# Mutating a nanobody against archaeal ribosomal protein eL30

The target was the large ribosomal subunit protein eL30 from Archaea.

Target sequence: MNREDIRKELKKILNTGKVYYGVKQARKAIDRGEAKLIIVADNCPEKEEVQNWNIPKIMFDGDGIELGALCGKPFNVSVLTIVDEGEGRLLRMVK

Starting nanobody (VHH), numbered sequentially along the chain: QVQLVESGGGSVQAGGSLRLSCAASGSTSNILTMGWFRQAPGKEREGVAALIISLGRKYYANSVKGRFTVSLDNAKNTVYLQMNSLKPEDTALYYCAASLFYLFRGLRPREYNYWGQGTQVTVSA

All structures and binding effects described here were computed, not measured.

## Arg110→Gln

The predicted effect of Arg110→Gln in CDR3 was negative. The arginine had packed against target Asp42 and formed a salt bridge with it. Glutamine kept a backbone hydrogen bond to target Lys47 but lost both interactions with the aspartate. Removing a positive charge beside an acidic residue probably accounted for the decline, and the starting design remained the baseline.

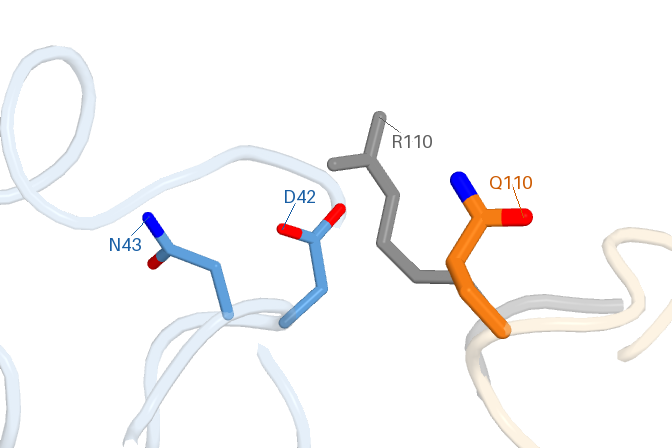
Arg110→Gln near target Asp42 and Asn43, with the old side chain in gray, the new one in orange and target residues in blue. Each close-up shows one of several predicted models, with close polar atoms joined by dashes; some don't hold up in repeat predictions, and the text doesn't count them.

## Phe101→Ser

With Phe101→Ser in CDR3, the nanobody was far less likely to bind, by the model. The ring had rested against target Val40, Val50, Gln51, Lys57 and Met59, a patch offering considerable nonpolar surface. The variant could not be placed reliably on the target, plausibly because a small, polar serine cannot cover that patch.

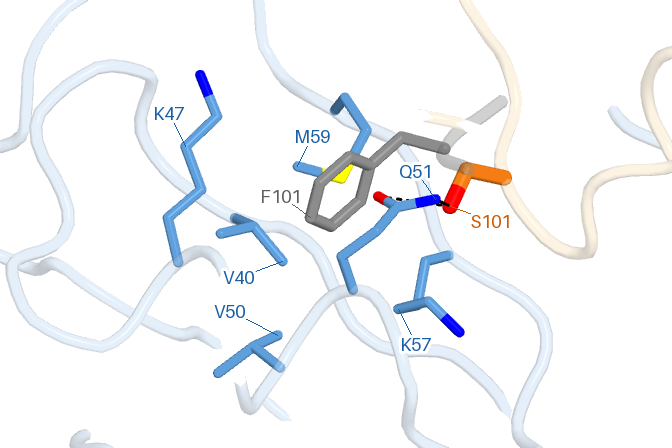
Phe101→Ser with target Val40, Lys47, Val50, Gln51, Lys57 and Met59.

## Leu55→Tyr + Arg108→Val

Leu55→Tyr + Arg108→Val was predicted to be strongly deleterious. Leu55 in CDR2 had made no consistent target contact, whereas Arg108 in CDR3 had formed a salt bridge with target Asp42 and lain against Asp61. No dependable complex emerged. Putting valine beside those acidic residues was a plausible cause, but the two mutations were not tested separately.

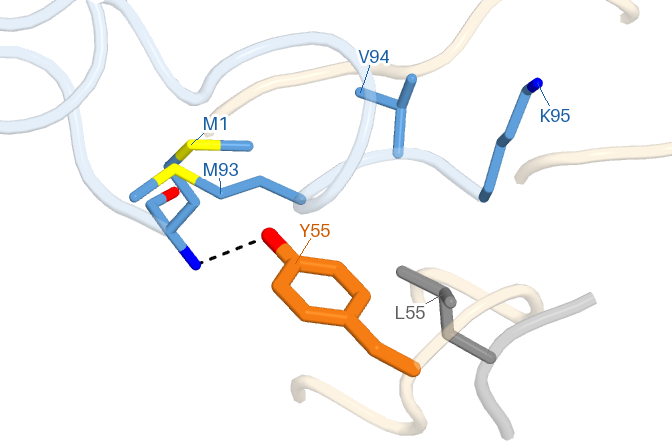
Leu55→Tyr with target Met1, Met93, Val94 and Lys95.

## Asn113→Tyr

Asn113→Tyr in CDR3 was predicted to be neutral. Tyrosine leaned on target Gln51, as asparagine had. Binder Ser54 and Arg57 gained hydrogen bonds to the backbone of target Val94 and Met1, respectively, while binder Arg110 and Glu111 lost contacts. These shifts may have offset each other, and the mutation was not kept.

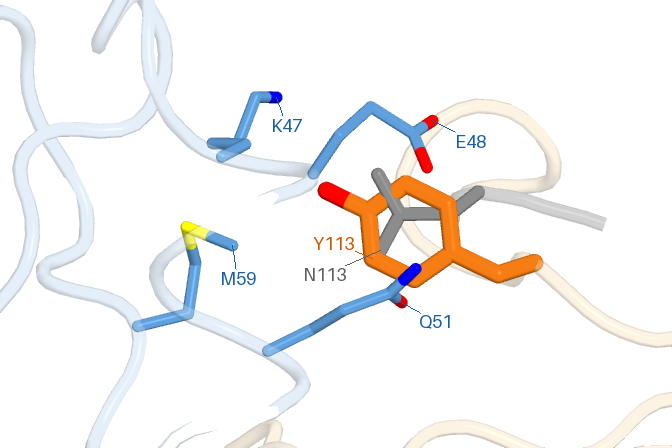
Asn113→Tyr with target Lys47, Glu48, Gln51 and Met59.

## Tyr59→Asp + Tyr114→Glu

The variant carrying Tyr59→Asp + Tyr114→Glu was inferior by the score. Tyr59 in CDR2 had only grazed target Met1, while Tyr114 in CDR3 had packed against target Gln51 and hydrogen-bonded to it. With both rings replaced by acids, the model found no convincing arrangement. Lost packing or added negative charge could have been responsible, at either position.

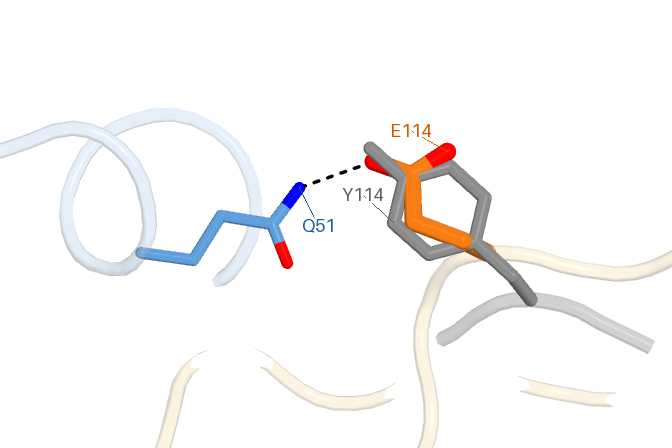
Tyr114→Glu beside target Gln51.

## Tyr59→Trp

Tyr59→Trp was expected to hurt binding. The modelled placement became unreliable, although the tyrosine had merely brushed target Met1. So marginal a contact did not explain the result; the larger indole may have fitted poorly within the nanobody itself.

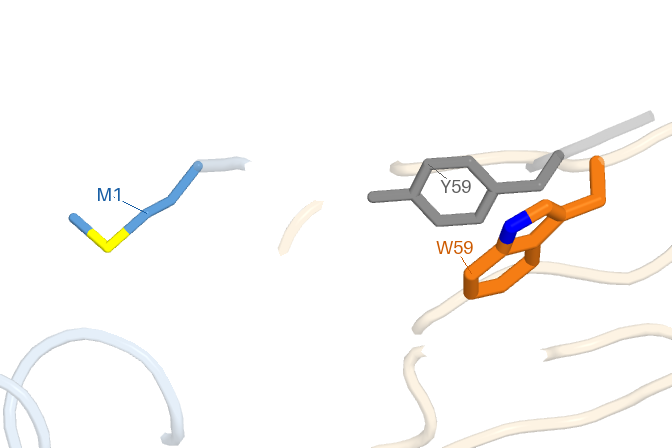
Tyr59→Trp beside target Met1.

## Arg57→Ile

Arg57→Ile in CDR2 made binding more likely, by the model. Both side chains hardly reached target Met1, and the visible changes lay in CDR3. Binder Phe104 settled against target Met1, and binder Arg105 gained packing and a salt bridge with target Asp61. Meanwhile, binder Arg108 lost its salt bridge to target Asp42, and binder Arg110 lost its packing there and its hydrogen bond to target Lys47. The benefit therefore seemed indirect, perhaps reflecting a repositioned loop. This variant became the baseline.

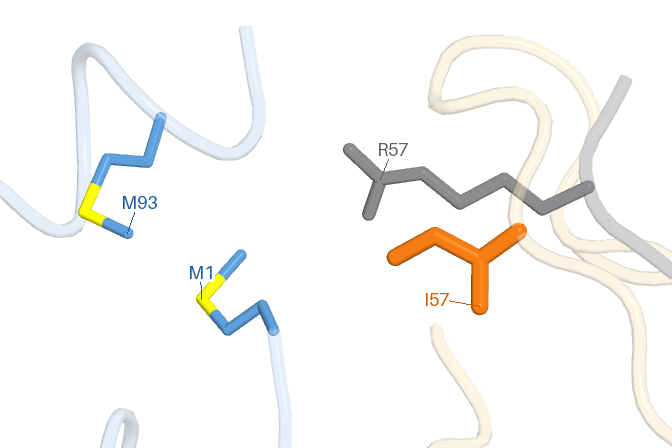
Arg57→Ile with target Met1 and Met93.

## Phe104→Val

Phe104→Val in CDR3 had a negative predicted effect. Phenylalanine had covered the hydrophobic side chains of target Met1, Ile6 and Ile58. Valine kept Ile6 but otherwise met the polar target residues Asn2, Arg3 and Asp61, probably a poorer match for a nonpolar group. Polar contacts gained elsewhere, including a restored salt bridge from binder Arg108 to target Asp42, did not compensate.

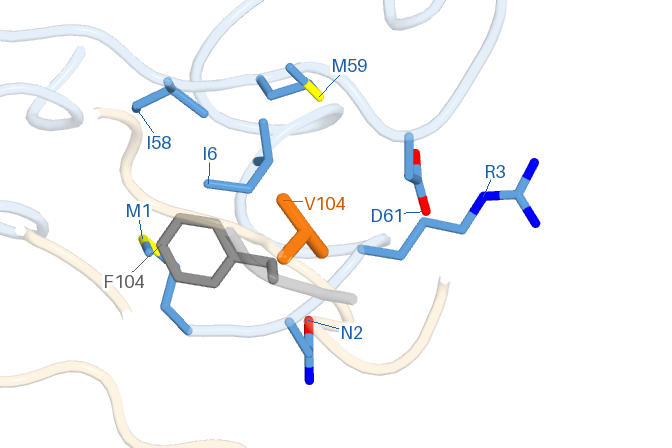
Phe104→Val with target Met1, Asn2, Arg3, Ile6, Ile58, Met59 and Asp61.

## Leu100→Asn

Leu100→Asn in CDR3 was predicted to be beneficial. Both residues packed against target Gln51, so the contacts offered no clear explanation. An amide may simply have suited this polar neighbor better than a hydrocarbon did. Asn100 joined Ile57 in the baseline.

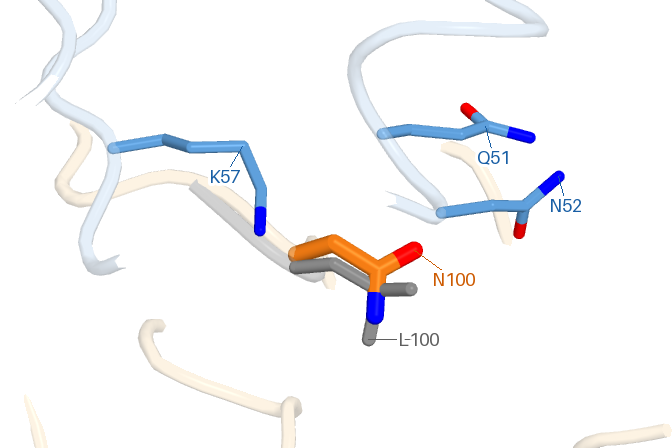
Leu100→Asn with target Gln51, Asn52 and Lys57.

## Asn30→Leu + Glu111→Asp

By the score, Asn30→Leu + Glu111→Asp was far superior to the baseline. In CDR1, Asn30 had only skimmed target Trp53 and Asn54, whereas leucine packed against target Asn52 and Asn54. In CDR3, the shorter Asp111 still sat near the like charge of target Asp42. Binder Asn100 gained a hydrogen bond to the backbone of target Gln51, and binder Arg108 regained its salt bridge with target Asp42, although binder Phe101 lost touch with target Val50. The new CDR1 packing was an appealing explanation, but neither mutation was isolated. Both were carried forward.

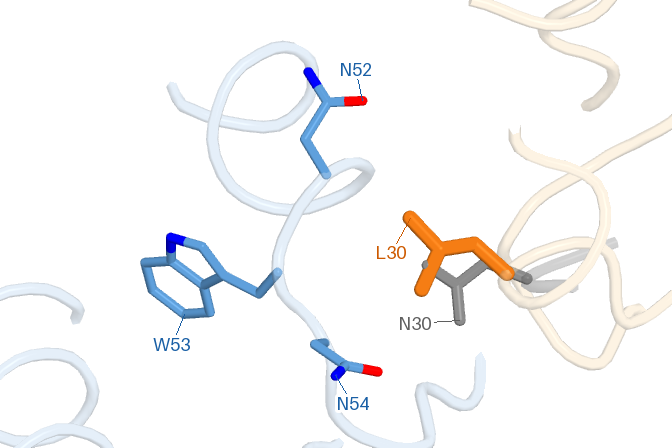
Asn30→Leu with target Asn52, Trp53 and Asn54.

## Asn113→Ala

Asn113→Ala was expected to help binding. In this baseline, asparagine had packed against target Gln51 and hydrogen-bonded to it, while alanine scarcely reached it. The contacts thus did not account for the gain. Since tyrosine had been neutral here in an earlier background, the asparagine appeared dispensable, and a small residue may have let the loop sit more comfortably. Ala113 entered the baseline.

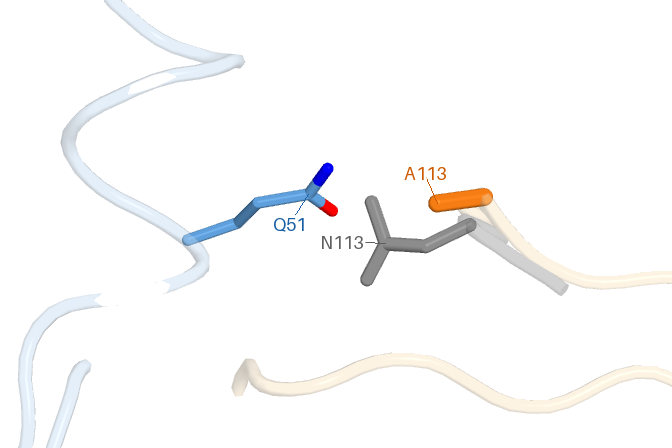
Asn113→Ala beside target Gln51.

## Tyr59→Phe

Tyr59→Phe left predicted binding essentially unchanged. Removing the hydroxyl ended a faint contact with target Met1, at no apparent cost. Together with the tryptophan result, this suggested that ring size mattered more here than the hydroxyl. The baseline kept tyrosine.

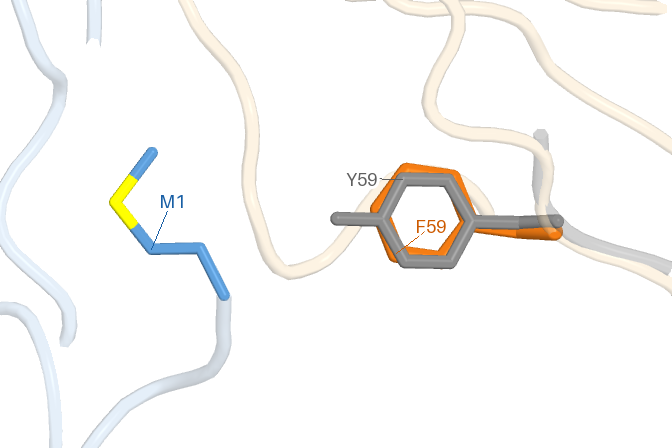
Tyr59→Phe beside target Met1.

## Phe104→Met

The predicted effect of Phe104→Met was strongly negative. Methionine retained target Ile6 and Ile58, lost Met1, reached Met59, Phe60 and Asp61, and formed a backbone hydrogen bond with Met59. Binder Leu55 and Ile57 also gained packing. However, binder Leu30 left target Asn52 and Asn54, and binder Arg105 lost its salt bridge to target Asp61. As with valine, new contacts did not make up for the ring, which may have held the wider interface in position.

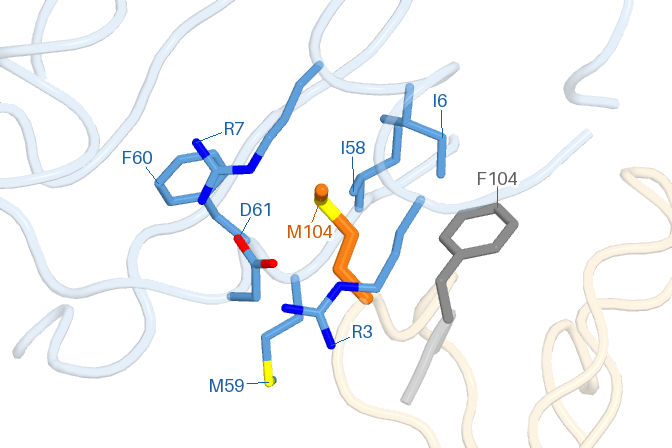
Phe104→Met with target Arg3, Ile6, Arg7, Ile58, Met59, Phe60 and Asp61.

## Phe101→Leu

Phe101→Leu was predicted to be highly deleterious. Leucine still reached target Val40, Lys57 and Met59, but not Lys47 or Gln51. Binder Leu30 and Asn100 also lost their packing on target Asn52 and Gln51, respectively. Hydrophobicity alone seemed insufficient: the site apparently needed a broad ring spanning from the target's strands to its adjacent helix, which neither leucine nor serine supplied.

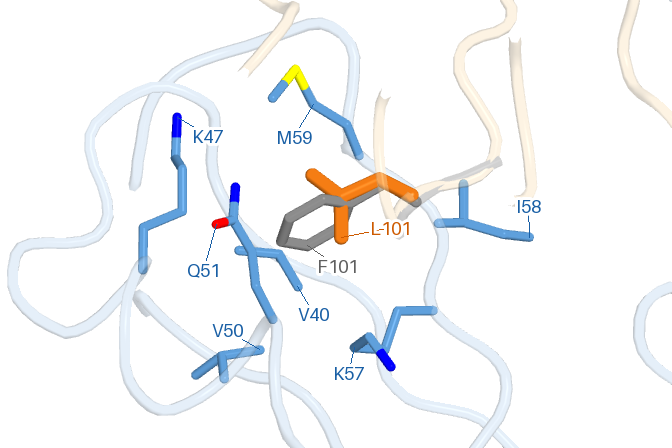
Phe101→Leu with target Val40, Lys47, Val50, Gln51, Lys57, Ile58 and Met59.

## Tyr114→Trp

Tyr114→Trp made the nanobody much less likely to bind, by the model. Tyrosine had only lightly touched target Gln51 and Asn52 in this baseline, and tryptophan made no lasting contact. Binder Leu30 came away from target Asn52 and Asn54, and binder Asn100 stopped packing on target Gln51. The bulkier ring may have displaced these residues, implying a supporting role for the tyrosine.

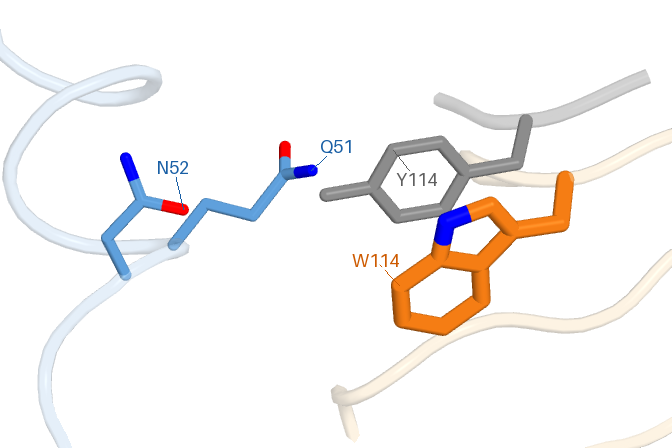
Tyr114→Trp with target Gln51 and Asn52.

## Phe101→Leu + Tyr102→Arg

Phe101→Leu + Tyr102→Arg was expected to hurt binding severely. Next to the Phe101 site, Tyr102 had paired its backbone with target Lys57 and Met59 and laid its ring against target Ile58 and Val94. The variant yielded no trustworthy complex. Arginine would seem a poor match for those hydrophobic residues, but Leu101 alone had already caused a large predicted loss, so the contribution of Arg102 remained unknown.

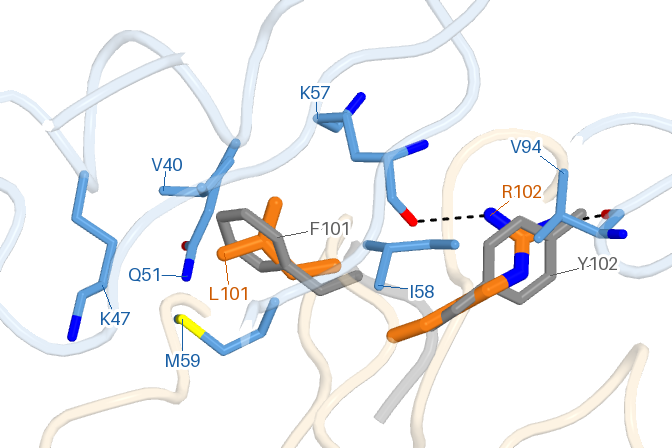
Phe101→Leu + Tyr102→Arg with target Val40, Lys47, Gln51, Lys57, Ile58, Met59 and Val94.

## Leu30→Asn + Asp111→Ser

Leu30→Asn + Asp111→Ser proved far inferior by the score. Restoring asparagine reduced the packing on target Asn52 and Asn54 to a glancing contact. Serine removed the like charge near target Asp42 but also gave up most of the aspartate's contact with target Met59. The result was consistent with an important role for Leu30, although position 111 had again changed alongside it.

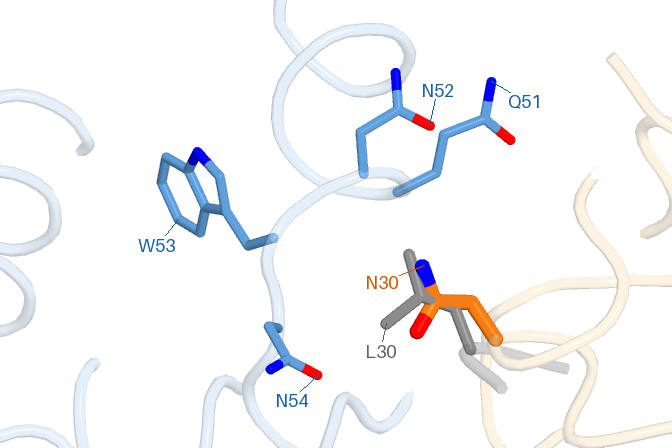
Leu30→Asn with target Gln51, Asn52, Trp53 and Asn54.

## Asp111→Tyr

The predicted effect of Asp111→Tyr was negligible. Tyrosine removed the charge repulsion, kept the packing on target Met59, lay against target Asp42, and hydrogen-bonded to both Asp42 and Asp61. Yet binder Arg105 and Arg108 lost their salt bridges to target Asp42. One set of polar interactions had apparently been exchanged for another, and Asp111 was retained.

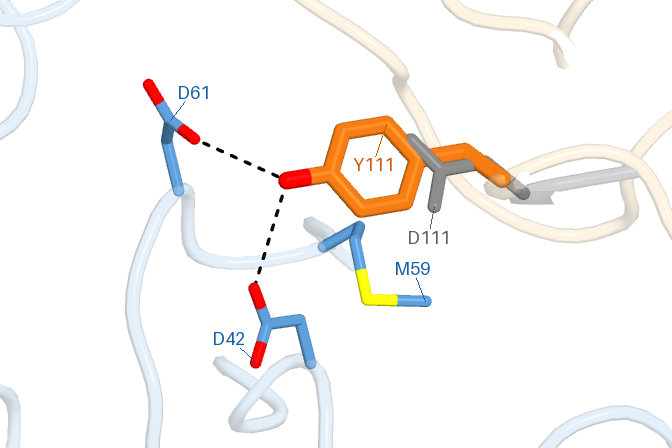
Asp111→Tyr with target Asp42, Met59 and Asp61.

## The resulting nanobody

The best design carried Asn30→Leu + Arg57→Ile + Leu100→Asn + Glu111→Asp + Asn113→Ala. It was far more likely to bind than the starting nanobody, by the model, and its interface was predicted with confidence.

Final sequence: QVQLVESGGGSVQAGGSLRLSCAASGSTSLILTMGWFRQAPGKEREGVAALIISLGIKYYANSVKGRFTVSLDNAKNTVYLQMNSLKPEDTALYYCAASNFYLFRGLRPRDYAYWGQGTQVTVSA

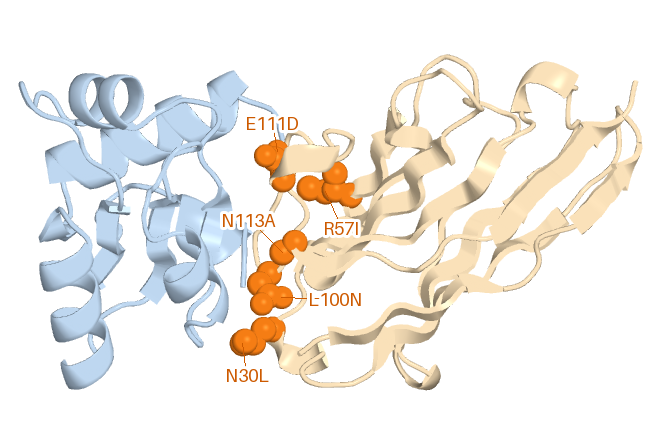
The whole final complex, with the target in pale blue, the nanobody in pale orange and side chains that differ from the start as orange spheres.

## What the predictions favored against eL30

The predictions favored an aromatic CDR3 core. Binder Phe101 covered target Val40, Lys47, Gln51, Lys57 and Met59, while binder Phe104 covered target Met1, Ile6 and Ile58. Between them, binder Tyr102 paired with the target's strand and packed on its Ile58 and Val94, and binder Leu103 rested on target Met59, though neither was tested alone.

Around that core, the model favored positive charge facing target Asp42 and Asp61, supplied in the final design by binder Arg105 and Arg108. Near target Gln51 to Asn54, it preferred a polar Asn100 and a small Ala113 on the binder, with Leu30 probably adding useful packing. At binder position 57, isoleucine was preferred to arginine, while position 111 accepted aspartate or tyrosine.

The predictions argued against nonaromatic replacements at binder positions 101 and 104, tryptophan at 59 or 114, and removing an arginine that paired with the target's acidic patch. Extra contacts alone were no guide to predicted binding, especially when they came at the expense of packing elsewhere.